The target was the protease HtpX from Gammaproteobacteria.

Target sequence: MSKWMALRSVGGEVIEQPRNERERWLVNTVATQARQAGIAMPQVAIYHAPDINAFATGARRDASLVAVSTGLLQNMSPDEAEAVIAHEISHIANGDMVP

Starting minibinder: SLEEVERELAELVRKYRGEGNRDAAAAATVFQAYVAAYLAGIIPAEQVERWLEKNRERLRRLSPELERLYRRAEEALAAQ

Backbone model:
């Protein structure tokens, strides 16, 4: 499955249960935006990279994943991070995930 | 149009990352994200306008391309 290959390639880790405020915020943000976009809740992952980046991947709108870099979480205000994540949610909603 | 602005920003992100221009790449990434999220109906126009206002000087300083796209985005949003 291409979402697992993409996540593995960056060494990312899915958040099963949020362990801190950053993870809780991220999961809640994705949940809110998925609801607004009318899609199923994607899996949420974090990966270590200095660049401000995020990506969405998966075979279907109901089996998708959103991953964000630590550079994004460390360097952006909450509002800016929300916008970047919303952009990835729109890819899932439109079915244009996976490069 | 805002669709064109979004596409040009995606191109600039790739360009600035390739050049090692971290500040311009970061600004272009966020700018693109606001426009794309608005086009997708996830955030309102007001949220894009506020970000553009706060970042006007930053975009102007970073590149002429970002300044031109800032102005085009403002015009497109005002026409709605």
């Amino acid at each position: 499955m291409s979402k697992w290959m993409a996540l593995r390639s960056v060494g990312g880790e899915v958040i099963e249960q949020p362990r801190n405020e950053r993870e809780r915020w991220l999961v809640n943000t994705v949940a809110t935006q998925a609801r607004q976009a009318g899609i199923a809740m994607p899996q949420v992952a974090i990966y270590h990279a200095p660049d401000i980046n995020a990506f969405a991947t998966g075979a279907r709108r109901d089996a998708s994943l959103v991953a964000v870099s630590t550079g994004l979480l460390q360097n952006m205000s909450p509002d800016e991070a929300e916008a970047v994540i919303a952009h990835e949610i729109s890819h899932i909603a439109n079915g244009d995930m996976v490069p | 149009s805002l669709e064109e602005v979004e596409r040009e920003l995606a191109e600039l992100v790739r360009k600035y990352r390739g050049e090692g221009n971290r500040d311009a790449a970061a600004a272009a990434t966020v700018f693109q994200a606001y426009v794309a999220a608005y086009l997708a109906g996830i955030i309102p126009a007001e949220q894009v306008e506020r970000w553009l206002e706060k970042n006007r000087e930053r975009l102007r300083r970073l590149s002429p391309e970002l300044e031109r796209l800032y102005r085009r985005a403002e015009e497109a949003l005002a026409a709605q």

All structures and outcomes here are model predictions, and experiments might show something different.

The first trial made four binder mutations: R17→K, A36→M, P44→S and Q47→R. R17, in helix 1, had hydrogen-bonded to the backbone of target I52, and A36, in helix 2, had rested against target H87. The other two had no lasting contacts. The variant was predicted to bind worse and could not be placed reliably. Lysine may have been a poor substitute for arginine's longer reach.

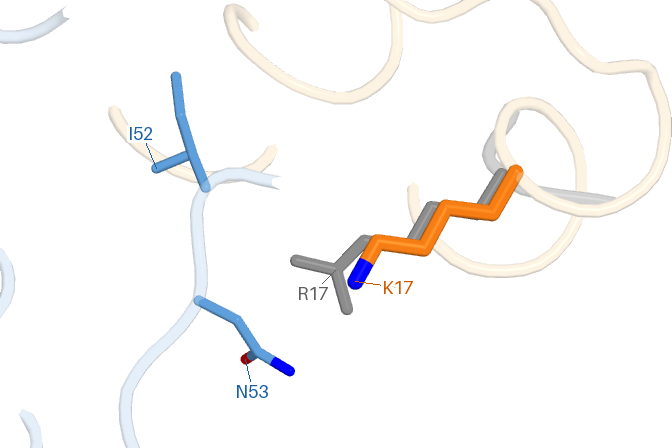
R17→K near target I52 and N53, with the old side chain gray, the new one orange and target residues blue. In every panel, a dashed line is a polar contact in that particular model; the text goes by what most predictions agree on, which may be fewer bonds.

Trial 2 tested A36→H alone, replacing the alanine beside target H87. The modelled interface deteriorated. Yet the histidine kept that contact and hydrogen-bonded to target S90, while binder A26 reached target I52, so the contacts did not explain the loss.

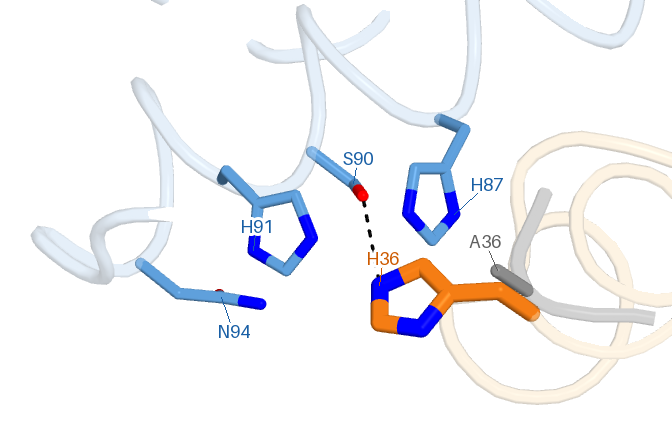
A36→H with target H87, S90, H91 and N94.

Trial 3 combined R17→M, A33→W, Y34→H and W51→R. R17 had held target I52, helix 2 residues A33 and Y34 had covered target D79, E80, A83 and V84, and W51, in helix 3, had hydrogen-bonded to E80. The calculation strongly disfavored the set. No dependable pose emerged, perhaps because tryptophan could not fit where alanine had sat.

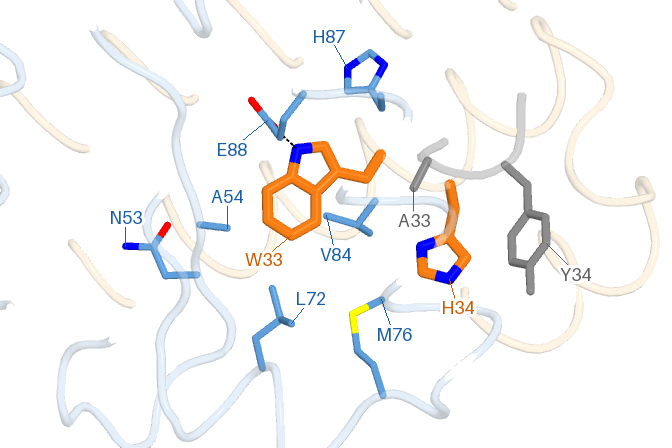
A33→W and Y34→H among target M76, V84 and H87.

In trial 4, Y34→R replaced a tyrosine that lay against target E80 and A83 and hydrogen-bonded to the D79 backbone. It was far inferior by the score, with no trustworthy pose. Despite the nearby acids, a flexible positive side chain apparently could not replace the ring's packing.

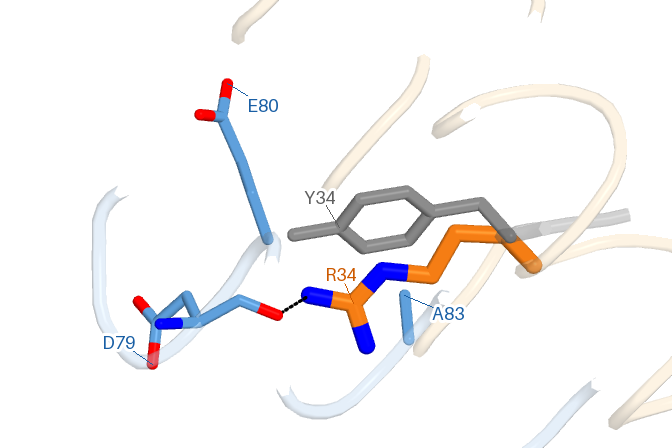
Y34→R beside target D79, E80 and A83.

Trial 5 brought R17→I, A33→S, A40→L and I42→T. On the target, R17 had bonded to I52, A33 had met A83 and V84, A40 had grazed S90, and loop residue I42 had leaned on A86 and S90. Predicted binding worsened, and the placement became uncertain. Losing arginine's hydrogen bond or making packing sites more polar could each have contributed.

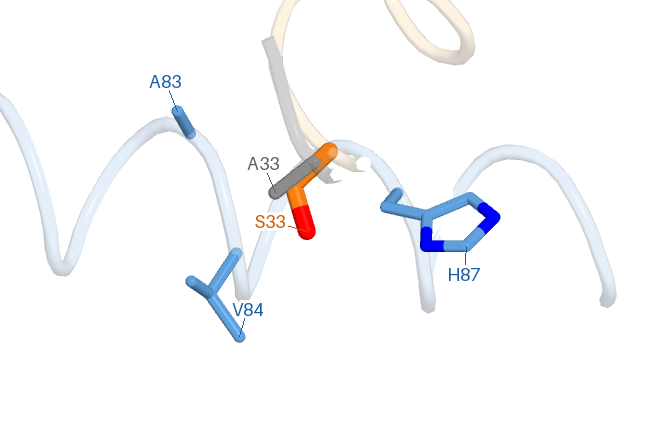
A33→S facing target A83, V84 and H87.

Trial 6 made Y34→I, again replacing the tyrosine over target D79, E80 and A83. The calculation disfavored it. Isoleucine retained only A83, and binder R17 lost its bond to target I52. A shorter, branched side chain probably covered too little of this patch.

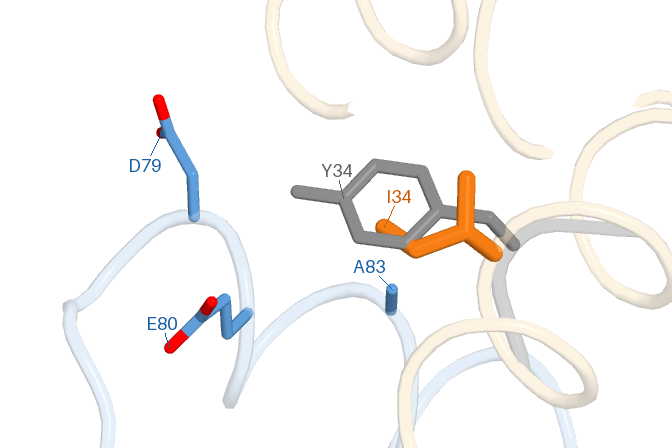
Y34→I with target D79, E80 and A83.

Trial 7 introduced A37→V in binder helix 2, where alanine had only brushed target A83 and A86. The modelled interface improved greatly, and this design replaced the start as the incumbent. Valine settled against target A86 and H87, probably filling a gap. Binder R17 gained a hydrogen bond to target N53, and binder A26 and T29 reached target I52 and V84 respectively, although the binder's I42 loosened from A86 and S90.

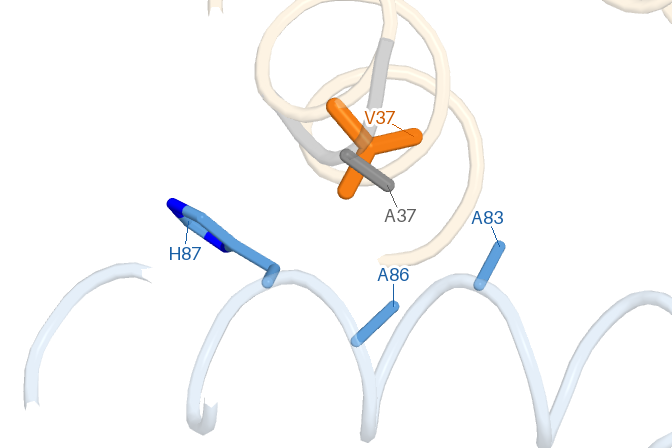
A37→V next to target A83, A86 and H87.

Trial 8 made E6→L, R22→M, V30→I and A33→M. Across the interface, E6 had skimmed H87, R22 had touched P50, V30 had covered M76 and E80, and A33 had met A83 and V84. The variant was predicted to bind far worse and had no reliable pose. Added bulk at binder positions 30 and 33 may have held helix 2 off the target.

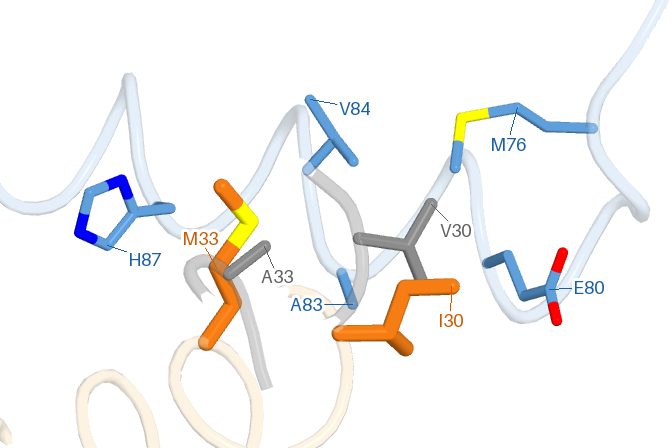
A33→M and V30→I opposite target M76, E80, A83 and V84.

R17→S, Q32→L, W51→H and R58→H formed trial 9. R17 had engaged target D51, I52 and N53, and Q32 had lain on target H87. W51 and R58 had held target E80 by a hydrogen bond and a salt bridge. The modelled interface deteriorated sharply. Leucine preserved the H87 contact, but S17 and H58 had no stable partners and H51 scarcely reached E80. The lost polar anchors were the likely cost.

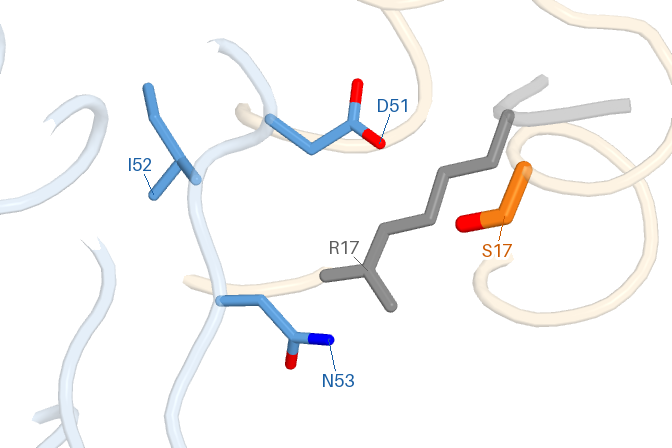
R17→S alongside target D51, I52 and N53.

Trial 10 combined D23→P, A25→L, A36→G and I42→L. The first two sites had lacked persistent contacts, A36 had touched target H87, and I42 had hovered by target A86 and S90. The calculation favored the set, and all four joined the incumbent. L25 now met target I52 and L42 met target S90, while G36 only grazed H87. Binder R17 gained a salt bridge to target D51, though packing on target E80 thinned. The leucines' reach plausibly helped, but neither was tested alone.

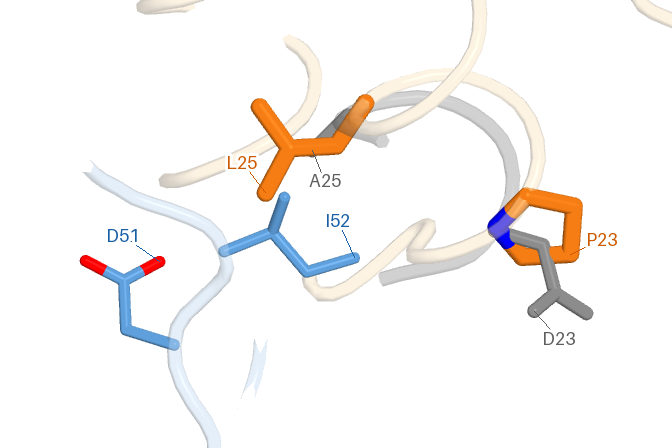
A25→L and D23→P with target D51 and I52.

Trial 11 tried R17→A, V30→I, A33→F and V37→A. R17 had gripped target D51 through N53, V30 had covered target M76 and E80, and A33 and V37 had shared target A83, V84, A86 and H87. The result was far inferior by the score and could not be positioned with confidence. Removing the arginine while crowding position 33 offered a likely explanation.

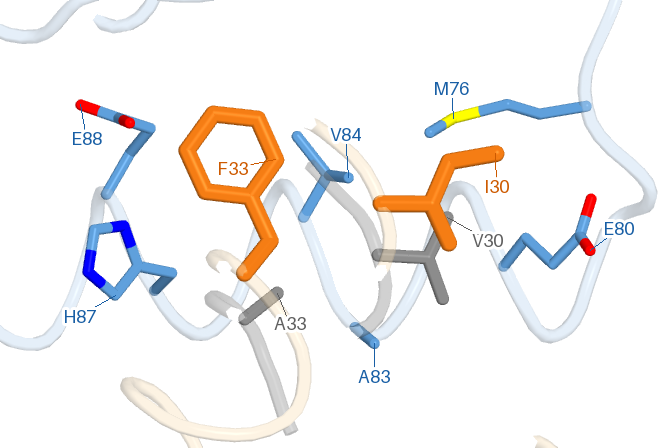
A33→F and V30→I near target M76, E80, V84 and H87.

Trial 12 made R22→E, A33→V, Y34→F and A40→L. Their target partners had been P50 for R22; A83, V84 and H87 for A33; A83 for Y34; and, faintly, S90 and N94 for A40. Predicted binding fell steeply, leaving no credible pose. Even valine may have been too large at 33, or the new glutamate may have been repelled by target D51.

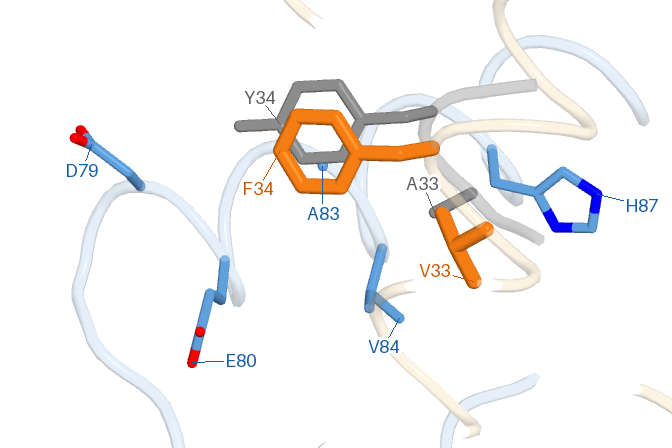
A33→V and Y34→F beside target E80, A83, V84 and H87.

In trial 13 came R17→W, Q32→E, V37→E and L42→A. R17 had anchored target D51 through N53, Q32 and V37 had both met target H87, and L42 had touched target S90. The calculation heavily disfavored the variant, whose placement was unresolved. Burying a charge at 37 and giving up the arginine's salt bridge were both plausible penalties.

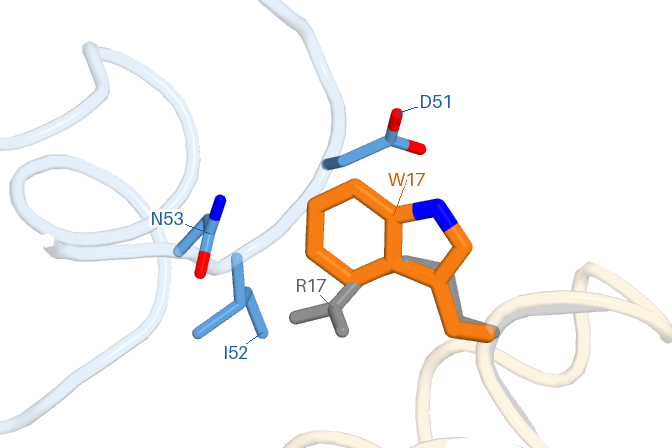
R17→W near target D51, I52 and N53.

Trial 14 trimmed helix 2 with V30→A, Y34→F, V37→G and A40→G. On the target, V30 had touched M76 and E80, Y34 had met A83, V37 had covered A86 and H87, and A40 had brushed S90 and N94. The design was superior by the score and became the incumbent. A30 kept E80, F34 lay across E80 and A83, and both glycines made only glancing contact. Binder L42 gained target Q36, A37 and A86. A flatter helix face perhaps let the loop settle closer, making the once useful V37 dispensable in this combination.

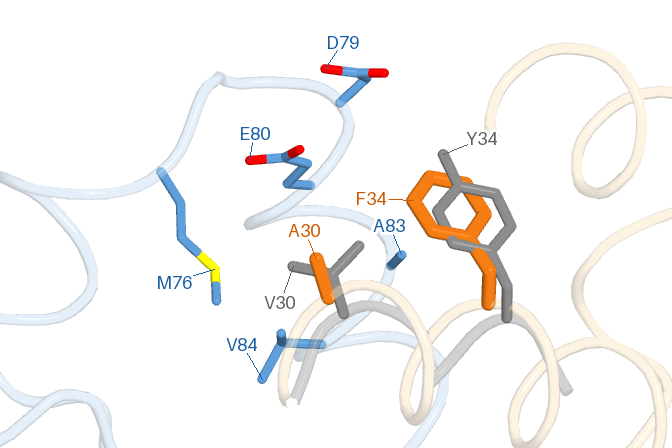
V30→A and Y34→F with target M76, D79, E80 and A83.

Trial 15 introduced A26→L, A30→V, G36→I and L42→I. A26 had lightly touched target I52, N75 and M76, A30 had met target E80, and G36 had skimmed target H87 and S90. L42 had nestled among target Q36, A37, A86, I89 and S90. The modelled interface deteriorated severely. I36 pressed on H87 and I42 kept most of its patch, but binder R17 lost its hold on target D51 and I52. A bulkier helix face may have levered that anchor away.

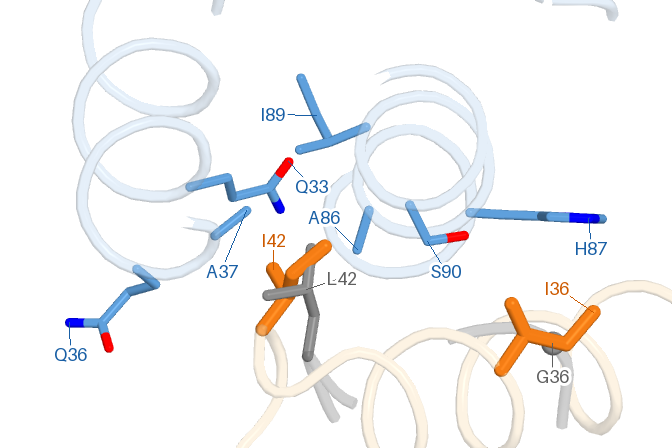
L42→I and G36→I among target Q33, A37, A86, H87, I89 and S90.

Trial 16 combined R22→K, Q32→D, F34→A and G40→N. R22 had hydrogen-bonded to the backbone of target P50, Q32 had met target H87, F34 had covered target E80 and A83, and G40 had grazed target S90 and N94. The variant was predicted to bind much worse. The binder shifted, leaving K22 just brushing target N75 and the other three without lasting partners. Binder R17 also released D51 and I52. Losing several supports together probably unseated the helix.

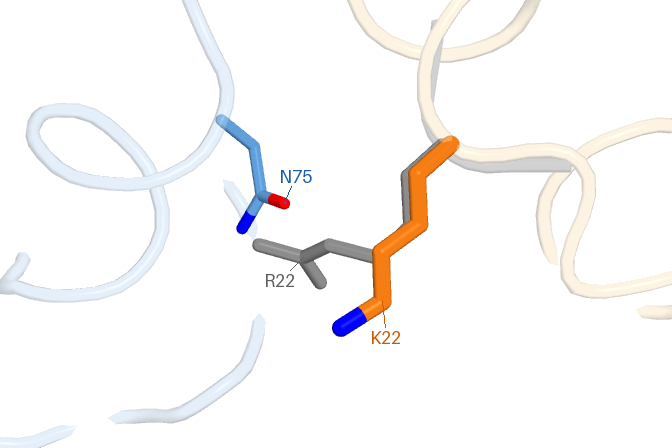
R22→K near target N75, with the old binder laid onto the new pose.

Trial 17 made only F34→S, replacing the ring over target E80 and A83. It proved inferior by the score. Serine hardly reached A83, and binder W51 stopped packing against E80, suggesting that the ring both covered the patch and supported the tryptophan.

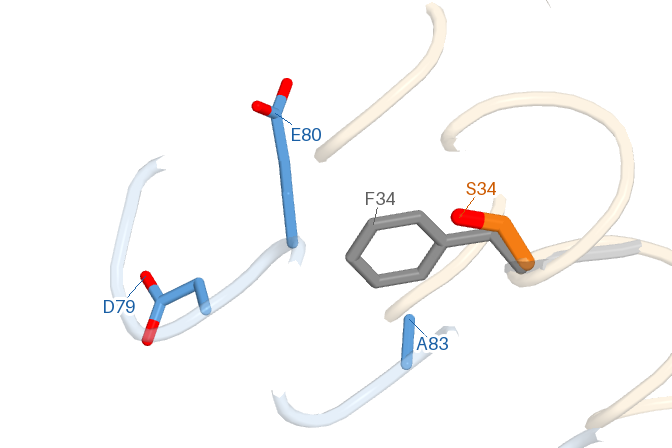
F34→S facing target D79, E80 and A83.

The best design overall came from trial 14, with a confidently modelled interface and far better predicted binding than the start. It carried D23→P, A25→L, V30→A, Y34→F, A36→G, A37→G, A40→G and I42→L.

Final sequence: SLEEVERELAELVRKYRGEGNRPALAAATAFQAFVGGYLGGLIPAEQVERWLEKNRERLRRLSPELERLYRRAEEALAAQ

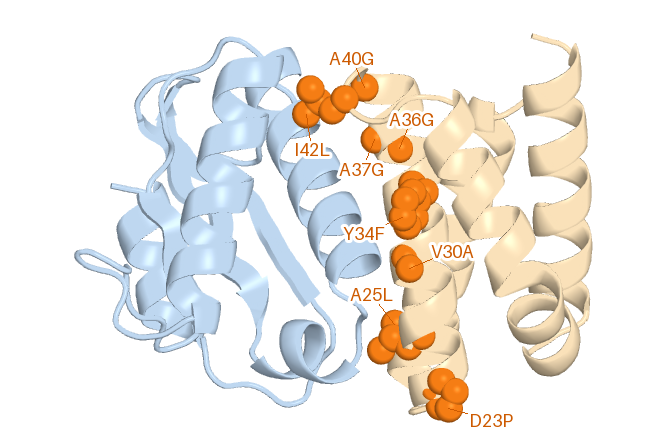
The final complex, with the target pale blue, the binder pale orange and side chains that differ from the start as orange spheres.

The predictions favored a binder whose helix 2 presented small residues to the target: alanine at 30 and 33, and glycine at 36, 37 and 40, although valine suited 37 in an earlier setting. Around this face they favored a phenylalanine or tyrosine ring at 34 over target E80 and A83, leucine at 25 against target I52, and leucine at 42 in the patch around target A86 and I89. Binder T29, Q32 and I43 added packing. The polar anchors were R17 on target D51 and I52, R22 on the target P50 backbone, and W51 and R58 on target E80.

The calculation disfavored replacing the ring at 34 with arginine, isoleucine or serine, and putting histidine at 36. Every set that replaced R17 or enlarged A33 also lost, so both changes looked worth avoiding, though neither was tested alone.